# Designing a nanobody against a plasmid stabilization protein

The target is a plasmid stabilization system protein from Eubacteriales, or possibly one domain of it: MGKVEYSPKAQEDLWKIRAYIIENFGIDTAQKALVKITASINRLGEYPLLGVSLSKMFDVSTDYMYLFCGKNYVFYRIEGNIVKVVRVLNEQQDFLRVLFEIYIDSDEDEDQ

The starting binder is a nanobody (VHH): QVQLVESGGGLVRTGGSLRLSCAASGSGISHTIRKWYRQAPGLQREWIATIFSEDLIRYASSVEGRFTGSRENEETVYLYLNNLEPEDTAVYYCEVIIPKTGQSYWGQGTQVTVSS

In silico complex, binder last:
Amino acid sequence: MGKVEYSPKAQEDLWKIRAYIIENFGIDTAQKALVKITASINRLGEYPLLGVSLSKMFDVSTDYMYLFCGKNYVFYRIEGNIVKVVRVLNEQQDFLRVLFEIYIDSDEDEDQ
Amino acid sequence: QVQLVESGGGLVRTGGSLRLSCAASGSGISHTIRKWYRQAPGLQREWIATIFSEDLIRYASSVEGRFTGSRENEETVYLYLNNLEPEDTAVYYCEVIIPKTGQSYWGQGTQVTVSS
Repeated sequence: MGKVEYSPKAQEDLWKIRAYIIENFGIDTAQKALVKITASINRLGEYPLLGVSLSKMFDVSTDYMYLFCGKNYVFYRIEGNIVKVVRVLNEQQDFLRVLFEIYIDSDEDEDQ
Repeated sequence: QVQLVESGGGLVRTGGSLRLSCAASGSGISHTIRKWYRQAPGLQREWIATIFSEDLIRYASSVEGRFTGSRENEETVYLYLNNLEPEDTAVYYCEVIIPKTGQSYWGQGTQVTVSS
């Protein structure tokens, strides 16, 4: 059974999502939302290939993947037995631009 | 549940230009990713461009500088083919990808023929 690890940025993302929901919808709604998000992420530990590969989007080989759950995109990669959650982005954010910047910035650095 | 129609192909001389259109309809077509491919007889399908949004577009090196993608709205994207050469002769296909699920749909293709 694989493990799930959260990056510091992913932890910050989850904290911000929780804070936003509490402020706008209350603590009970926030708790239910976070339970759903973390349950879906925990399933990736058992089924890491549940998500969608970014290879499909960019027509290149990559170990980055994402899974849409609730109203959020979970961006992750697989390292051996570990699923590393990189970001958790709400669907109202421009997630394609964020993913594009993460991926393209890596390529540009590599080209240097 | 998603229907895709490519159009705008035709016969054009070397050095000419065409505008291809990819129109999607159906449920879930908001914020979709559009990809253009082409397939010449006897060859494998070749990726040529991906339109992520109005201002996020990537091109294959074989067409960069000559082909330009654009998104008009949620339904319709264009591919402008400029400075066409006989080697660009192919059936051009559009793929729509639904980001939430990763599911994709394909159109029937539109023929582009470039004469000498």

Residues are numbered sequentially along each chain, without an antibody numbering scheme. All structures and binding outcomes here come from computation, and none is a measurement.

The site includes hydrophobic helical residues of the target (Met57, Phe58, Phe95, Leu96 and Phe100), two aromatic strand residues (Tyr66 and Phe68), and the charged Lys56, Asp59, Glu91 and Arg97. The nanobody meets it with all three binding loops, CDR1 to CDR3. Each candidate is made from the current lead, initially the starting binder, and compared with it.

## 1. Ile97→Leu

The Ile97→Leu variant is predicted to engage the target about as strongly as the current lead. Both isomers pack against target Lys56 and Met57, so this CDR3 position appears to tolerate a shifted branch point. The mutation is not kept.

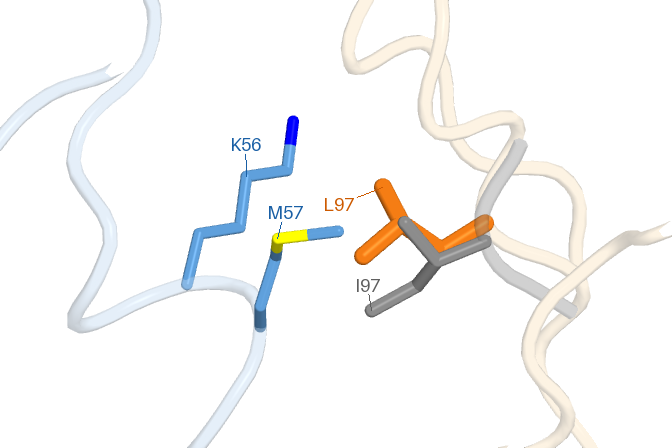
Ile97→Leu beside target Lys56 and Met57, with the old side chain gray, the new one orange and target residues blue. Each close-up shows one of several predicted models, with close polar atoms joined by dashes; the discussion ignores those that don't recur across predictions.

## 2. Gly102→Thr

After Gly102→Thr, the binder is expected to bind more loosely. Threonine adds packing against target Val52 and Tyr66, but the hydrogen bond from glycine's backbone to target Lys56 disappears. CDR3 may need glycine's flexibility here, and glycine stays.

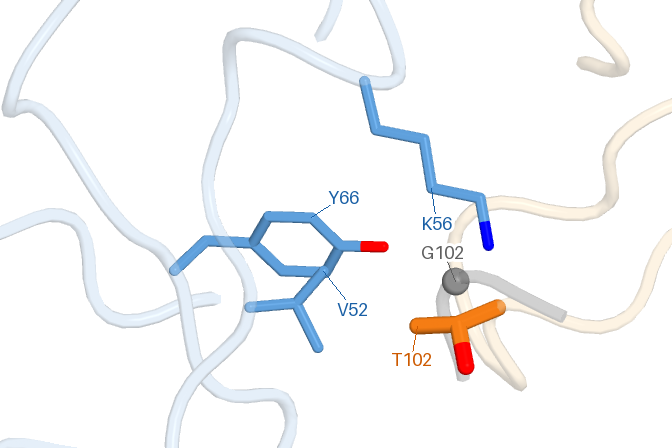
Gly102→Thr with target Val52, Lys56 and Tyr66.

## 3. Ser53→Asn

Ser53→Asn is computed to be a roughly neutral change. Serine in CDR2 only grazes target Arg97, and asparagine only grazes Arg97 and Asp94. Neither contributes much directly, and the lead is unchanged.

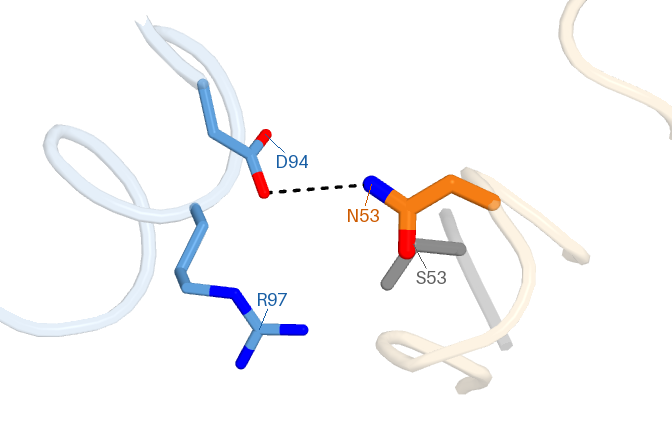
Ser53→Asn near target Asp94 and Arg97.

## 4. Phe52→Leu/Lys100→Arg

This variant is predicted to engage the target more strongly and becomes the current lead. In CDR2, Phe52 packed against target Met57 and Phe58, whereas leucine reaches Phe58 and Phe100. Binder Thr50 also gains contacts with target Met57 and Phe58. In CDR3, arginine preserves lysine's packing on target Phe68 and salt bridge to Glu91. The smaller leucine may let CDR2 seat better, although neither mutation is tested alone.

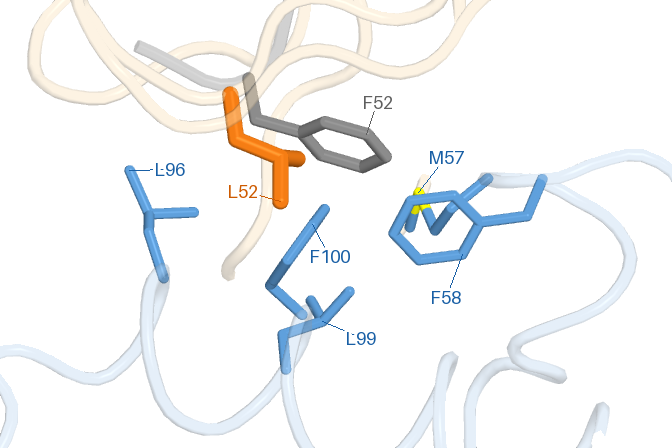
Phe52→Leu among target Met57, Phe58, Leu96, Leu99 and Phe100.

## 5. Ile97→Pro

After Ile97→Pro, predicted binding is far weaker, and the candidate is dropped. Isoleucine rested on target Lys56 and Met57, but the variant cannot be placed reliably on the target. Proline restricts the backbone and lacks an amide hydrogen, so it may distort the base of CDR3.

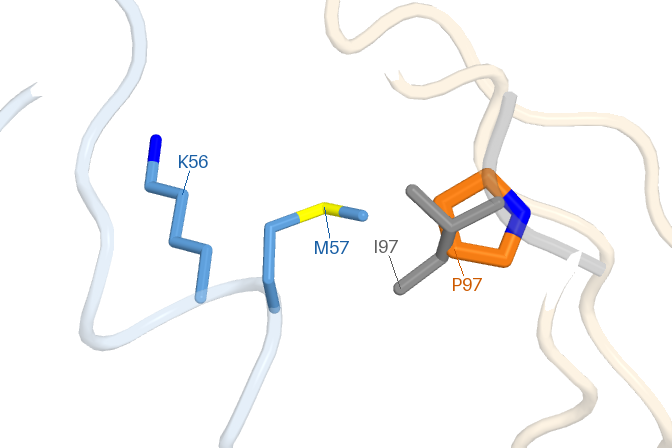
Ile97→Pro with target Lys56 and Met57.

## 6. Leu56→Tyr/Ser104→Asp

This pair probably makes a worse binder in the model and is not kept. Tyrosine retains leucine's packing on target Arg97 and Phe100 and adds a hydrogen bond to Arg97. Aspartate turns serine's hydrogen bond with target Lys56 into a salt bridge. However, binder Asp55 and Glu95 lose their salt bridges to those same two basic residues, so the new interactions may merely displace old ones.

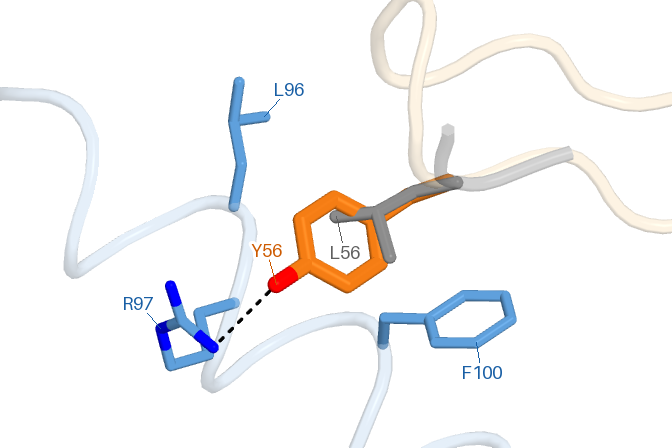
Leu56→Tyr beside target Leu96, Arg97 and Phe100.

## 7. Leu56→Glu

The Leu56→Glu variant is predicted to engage the target far less strongly, so leucine stays. Glutamate still touches target Phe100 but loses the packing on Arg97 and forms no salt bridge with it. Binder Thr50 also loses its hold on target Met57 and Phe58. Placing an uncompensated charge against an aromatic surface is probably costly.

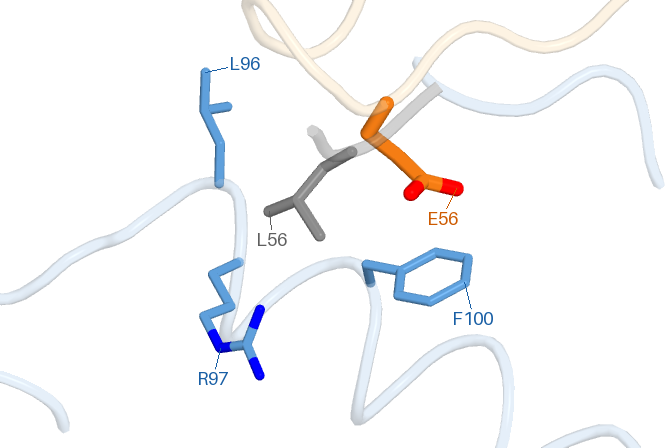
Leu56→Glu beside target Leu96, Arg97 and Phe100.

## 8. Asp55→Gly/Arg100→Lys

After these mutations, the binder is expected to bind much as before, and the lead stands. Glycine gives up the salt bridge to target Arg97, while lysine keeps arginine's contacts with target Phe68 and Glu91. The Asp55 bridge seems dispensable, though new hydrogen bonds from binder Trp47 and Thr50 to target Asp59 may compensate.

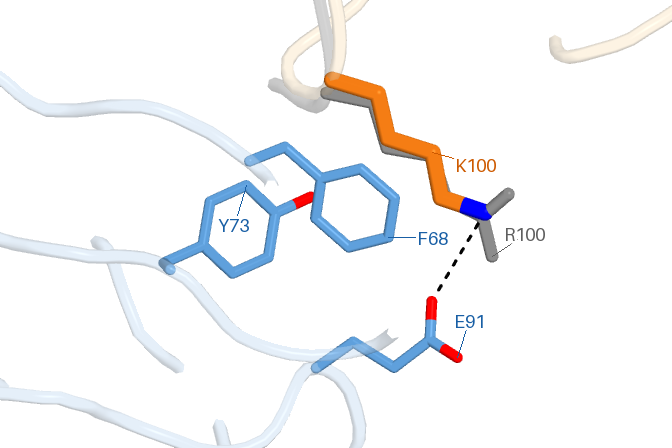
Arg100→Lys with target Phe68, Tyr73 and Glu91.

## 9. Thr50→Val/Ile97→Val

The double valine variant is computed to be a worse binder and is discarded. Val50 loses threonine's hydrogen bond to the backbone of target Met57 and its packing on Phe58. Val97, one carbon smaller than isoleucine, loses Met57 and only brushes Lys56. Either loss could explain the result.

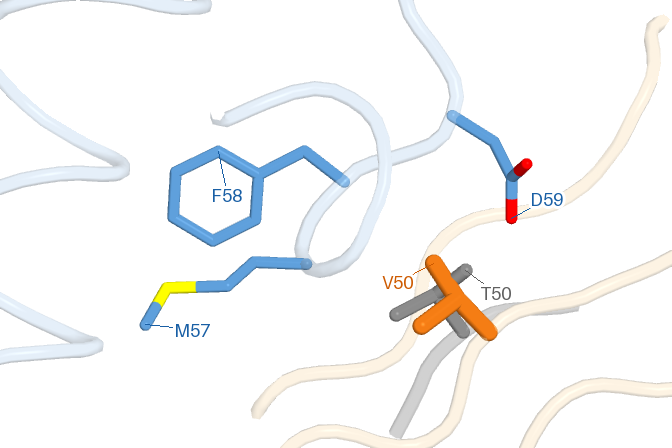
Thr50→Val near target Met57, Phe58 and Asp59.

## 10. Leu52→Lys/Ile98→Asn/Gly102→Ser

This variant is predicted to engage the target less strongly and is set aside. Lys52 keeps target Phe58 and trades Phe100 for Phe95, bringing a charge into hydrophobic surroundings. Positions 98 and 102 make little contact before or after. The lysine is a plausible cause, but the loss of glycine may also matter.

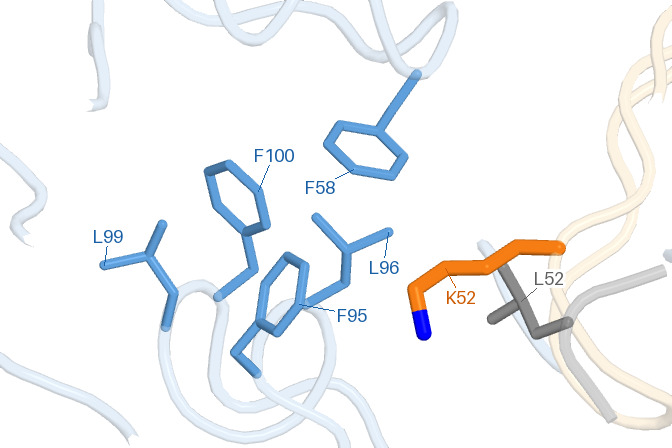
Leu52→Lys among target Phe58, Phe95, Leu96, Leu99 and Phe100.

## 11. Thr50→Ile

After Thr50→Ile, the binder is expected to bind more tightly, making this the current lead. Isoleucine gives up the hydrogen bond to target Met57 but packs against both Phe58 and Tyr103. Binder Leu56 and Arg58 gain contacts with target Leu96 and Ile104, respectively. Closer nonpolar packing along this helical surface apparently outweighs the lost bond.

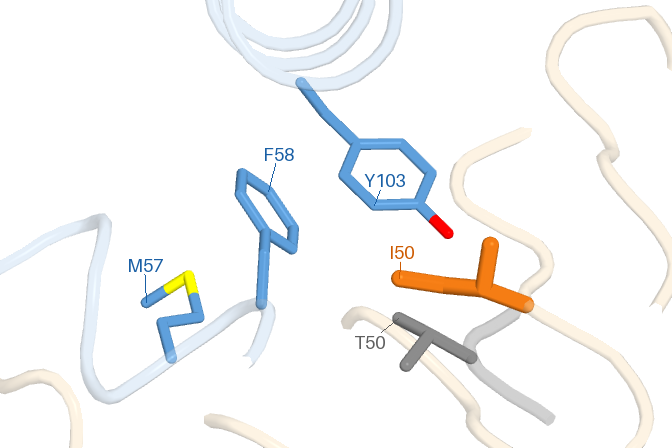
Thr50→Ile with target Met57, Phe58 and Tyr103.

## 12. Ile33→Leu/Lys35→Asn/Gly102→Thr

This combination is computed to be a far worse binder and is not kept. In CDR1, Leu33 adds target Met57 and Phe58 to its Leu96 contact, and Asn35 preserves lysine's hydrogen bond to the Met57 backbone. Thr102 again packs on target Val52 and Tyr66. CDR2, however, loses packing on target Phe100, Tyr103 and Ile104. Threonine was already unfavorable alone, but its share of this loss is unknown.

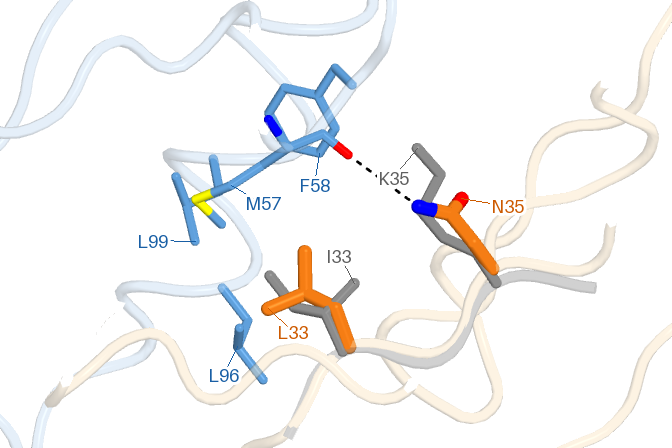
Ile33→Leu/Lys35→Asn near target Met57, Phe58, Leu96 and Leu99.

## 13. Asp55→Met/Ile57→Leu/Arg58→Pro

The variant is predicted to engage the target far less strongly, with no dependable bound arrangement, and is dropped. Asp55 had paired with target Arg97, while Ile57 made little contact. Arg58 had lain along target Phe100, Tyr103 and Ile104 and formed a salt bridge with Asp107. Proline offers neither that reach nor that charge, making it the likeliest cause among the three.

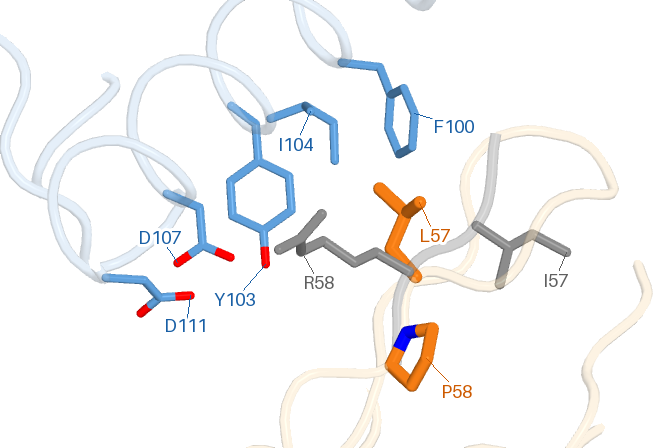
Arg58→Pro and Ile57→Leu, with the variant overlaid on the lead's pose near target Phe100, Tyr103, Ile104 and Asp107.

## 14. Ile50→Phe/Pro99→Asp

After these mutations, predicted binding is much looser, so the lead stands. Phe50 keeps target Phe58 but exchanges Tyr103 for Phe100. Asp99 retains the backbone hydrogen bond to target Tyr66, yet touches Leu96 in place of proline's partners, Tyr73 and Phe95. A bulky ring at 50 and a charge at 99 could each disturb the fit.

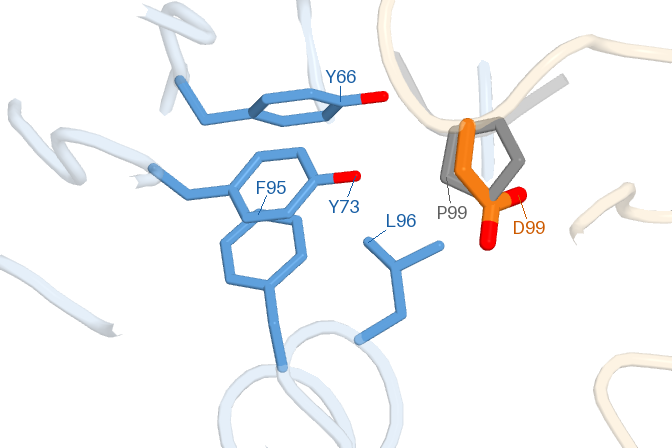
Pro99→Asp among target Tyr66, Tyr73, Phe95 and Leu96.

## 15. Ile50→Thr/Arg58→Lys/Ile98→Leu

This combination probably makes a better binder in the model and becomes the current lead. The restored Thr50 now packs on target Phe58 and Tyr103, as isoleucine did. Lys58 loses target Phe100 but keeps Tyr103, Ile104 and the Asp107 salt bridge, and also packs against Asp107. Leu98 has no persistent contact, and binder Ile33 regains target Met57. These modest changes do not reveal which mutation helps.

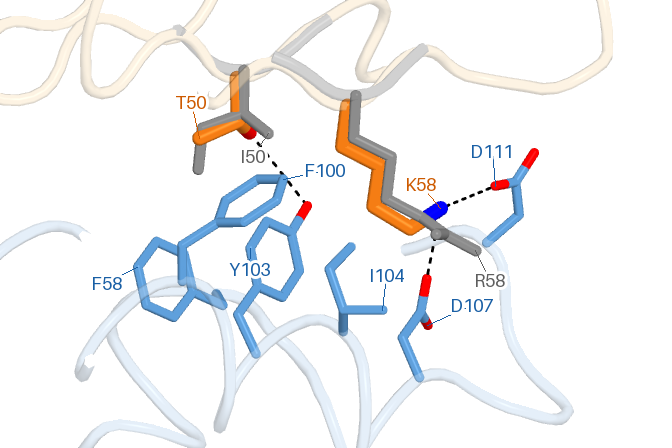
Arg58→Lys and Ile50→Thr with target Phe58, Phe100, Tyr103, Ile104 and Asp107.

## 16. Leu52→Ile/Gly102→Ile

This variant is predicted to engage the target far less strongly and is discarded. Leu52 had nestled against target Leu96, Leu99 and Phe100, while Gly102 lay loosely near Val52, Met57 and Tyr66. The model now finds no convincing placement. Isoleucine branches next to the backbone, which could crowd either position.

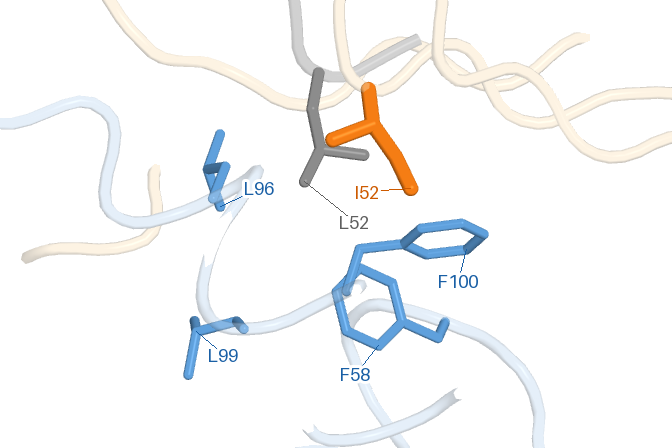
Leu52→Ile among target Phe58, Leu96, Leu99 and Phe100.

## 17. His31→Thr/Lys58→Leu

After this pair, the binder is expected to bind much more loosely, and neither mutation is kept. Thr31 in CDR1 loses histidine's packing on target Phe95 and Leu96. Leu58 cannot form the salt bridge to target Asp107 and leaves Tyr103 and Ile104 for Phe58 and Phe100. The binder shifts position, plausibly because two anchors are removed together.

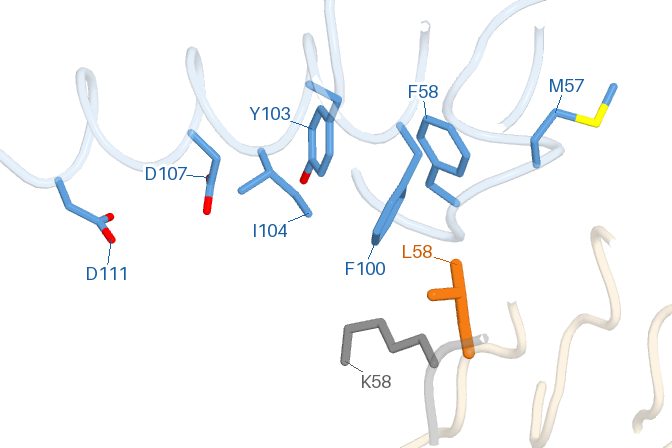
Lys58→Leu with target Phe58, Phe100, Tyr103, Ile104 and Asp107.

## 18. Lys58→Arg/Gly102→Asn

This candidate is computed to be a far worse binder and is dropped. The pose moves, and Arg58 leaves target Tyr103, Ile104 and Asp107 to pack on Phe100 and hydrogen bond with the Phe58 backbone. Asn102 packs on target Val52, which glycine only skimmed. Because arginine served in earlier leads, replacing glycine is a reasonable suspect, though an unproven one.

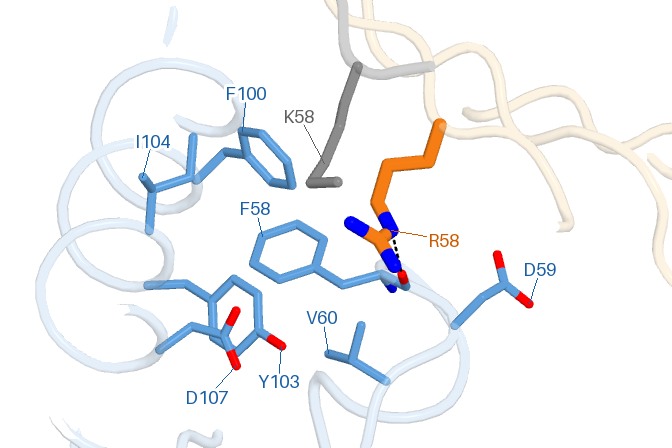
Lys58→Arg with target Phe58, Phe100, Tyr103, Ile104 and Asp107.

## 19. Ile33→Ala

The Ile33→Ala variant is predicted to engage the target far less strongly, so isoleucine stays. It packs on target Met57, Phe58 and Leu96, whereas alanine's methyl group scarcely reaches Met57 and Leu96. The binder shifts, and its His31 and Thr50 lose target Phe95 and Phe58, respectively. Ile33 appears to supply bulk that holds the neighboring contacts in place.

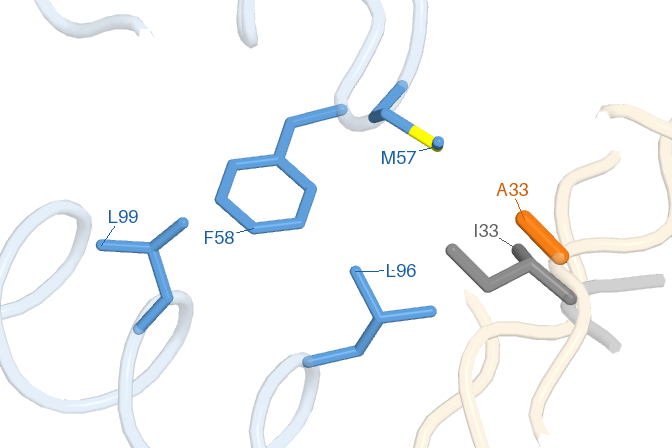
Ile33→Ala among target Met57, Phe58, Leu96 and Leu99.

## The final design

The best design overall is candidate 15: QVQLVESGGGLVRTGGSLRLSCAASGSGISHTIRKWYRQAPGLQREWIATILSEDLIKYASSVEGRFTGSRENEETVYLYLNNLEPEDTAVYYCEVILPRTGQSYWGQGTQVTVSS

It carries Phe52→Leu/Arg58→Lys/Ile98→Leu/Lys100→Arg relative to the start, with position 50 back at threonine. Its modelled interface is confident, and its predicted binding is far stronger than that of the starting binder.

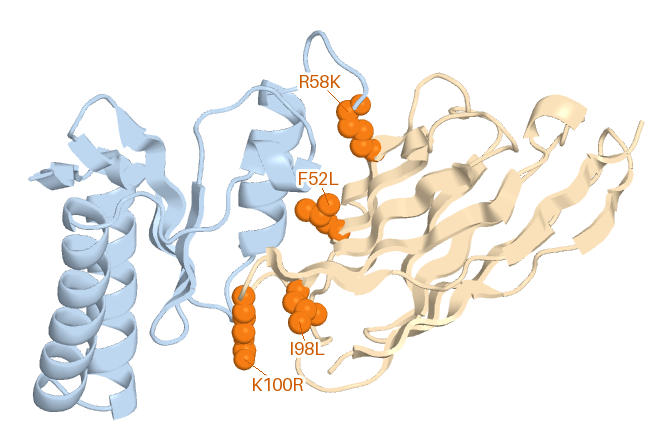
The final complex, with the target pale blue, the binder pale orange and side chains that differ from the start as orange spheres.

## What this target wants from a binder

The predictions favor medium-sized hydrophobic side chains against the target's helices. Binder Ile33 covers target Met57, Phe58 and Leu96, while Leu52 and Leu56 share Leu96 and Phe100. Binder position 50 accepts threonine or isoleucine against target Phe58 and Tyr103, and position 97 accepts isoleucine or leucine against Met57. Binder His31 and Pro99 both rest on target Phe95, and the Pro99 backbone bonds to Tyr66.

They also favor long, basic side chains that can pack and pair with an acid: binder Lys58 with target Tyr103, Ile104 and Asp107, and lysine or arginine at binder position 100 with target Phe68 and Glu91.

The predictions argue against shrinking binder Ile33, placing glutamate at 56 or introducing proline at 97. Charges at 52 and 99 and proline at 58 are also suspect, although they appear only alongside other mutations. Binder Gly102 is best left alone, since every candidate that replaces it is predicted to bind less well, even when the new side chain adds contacts.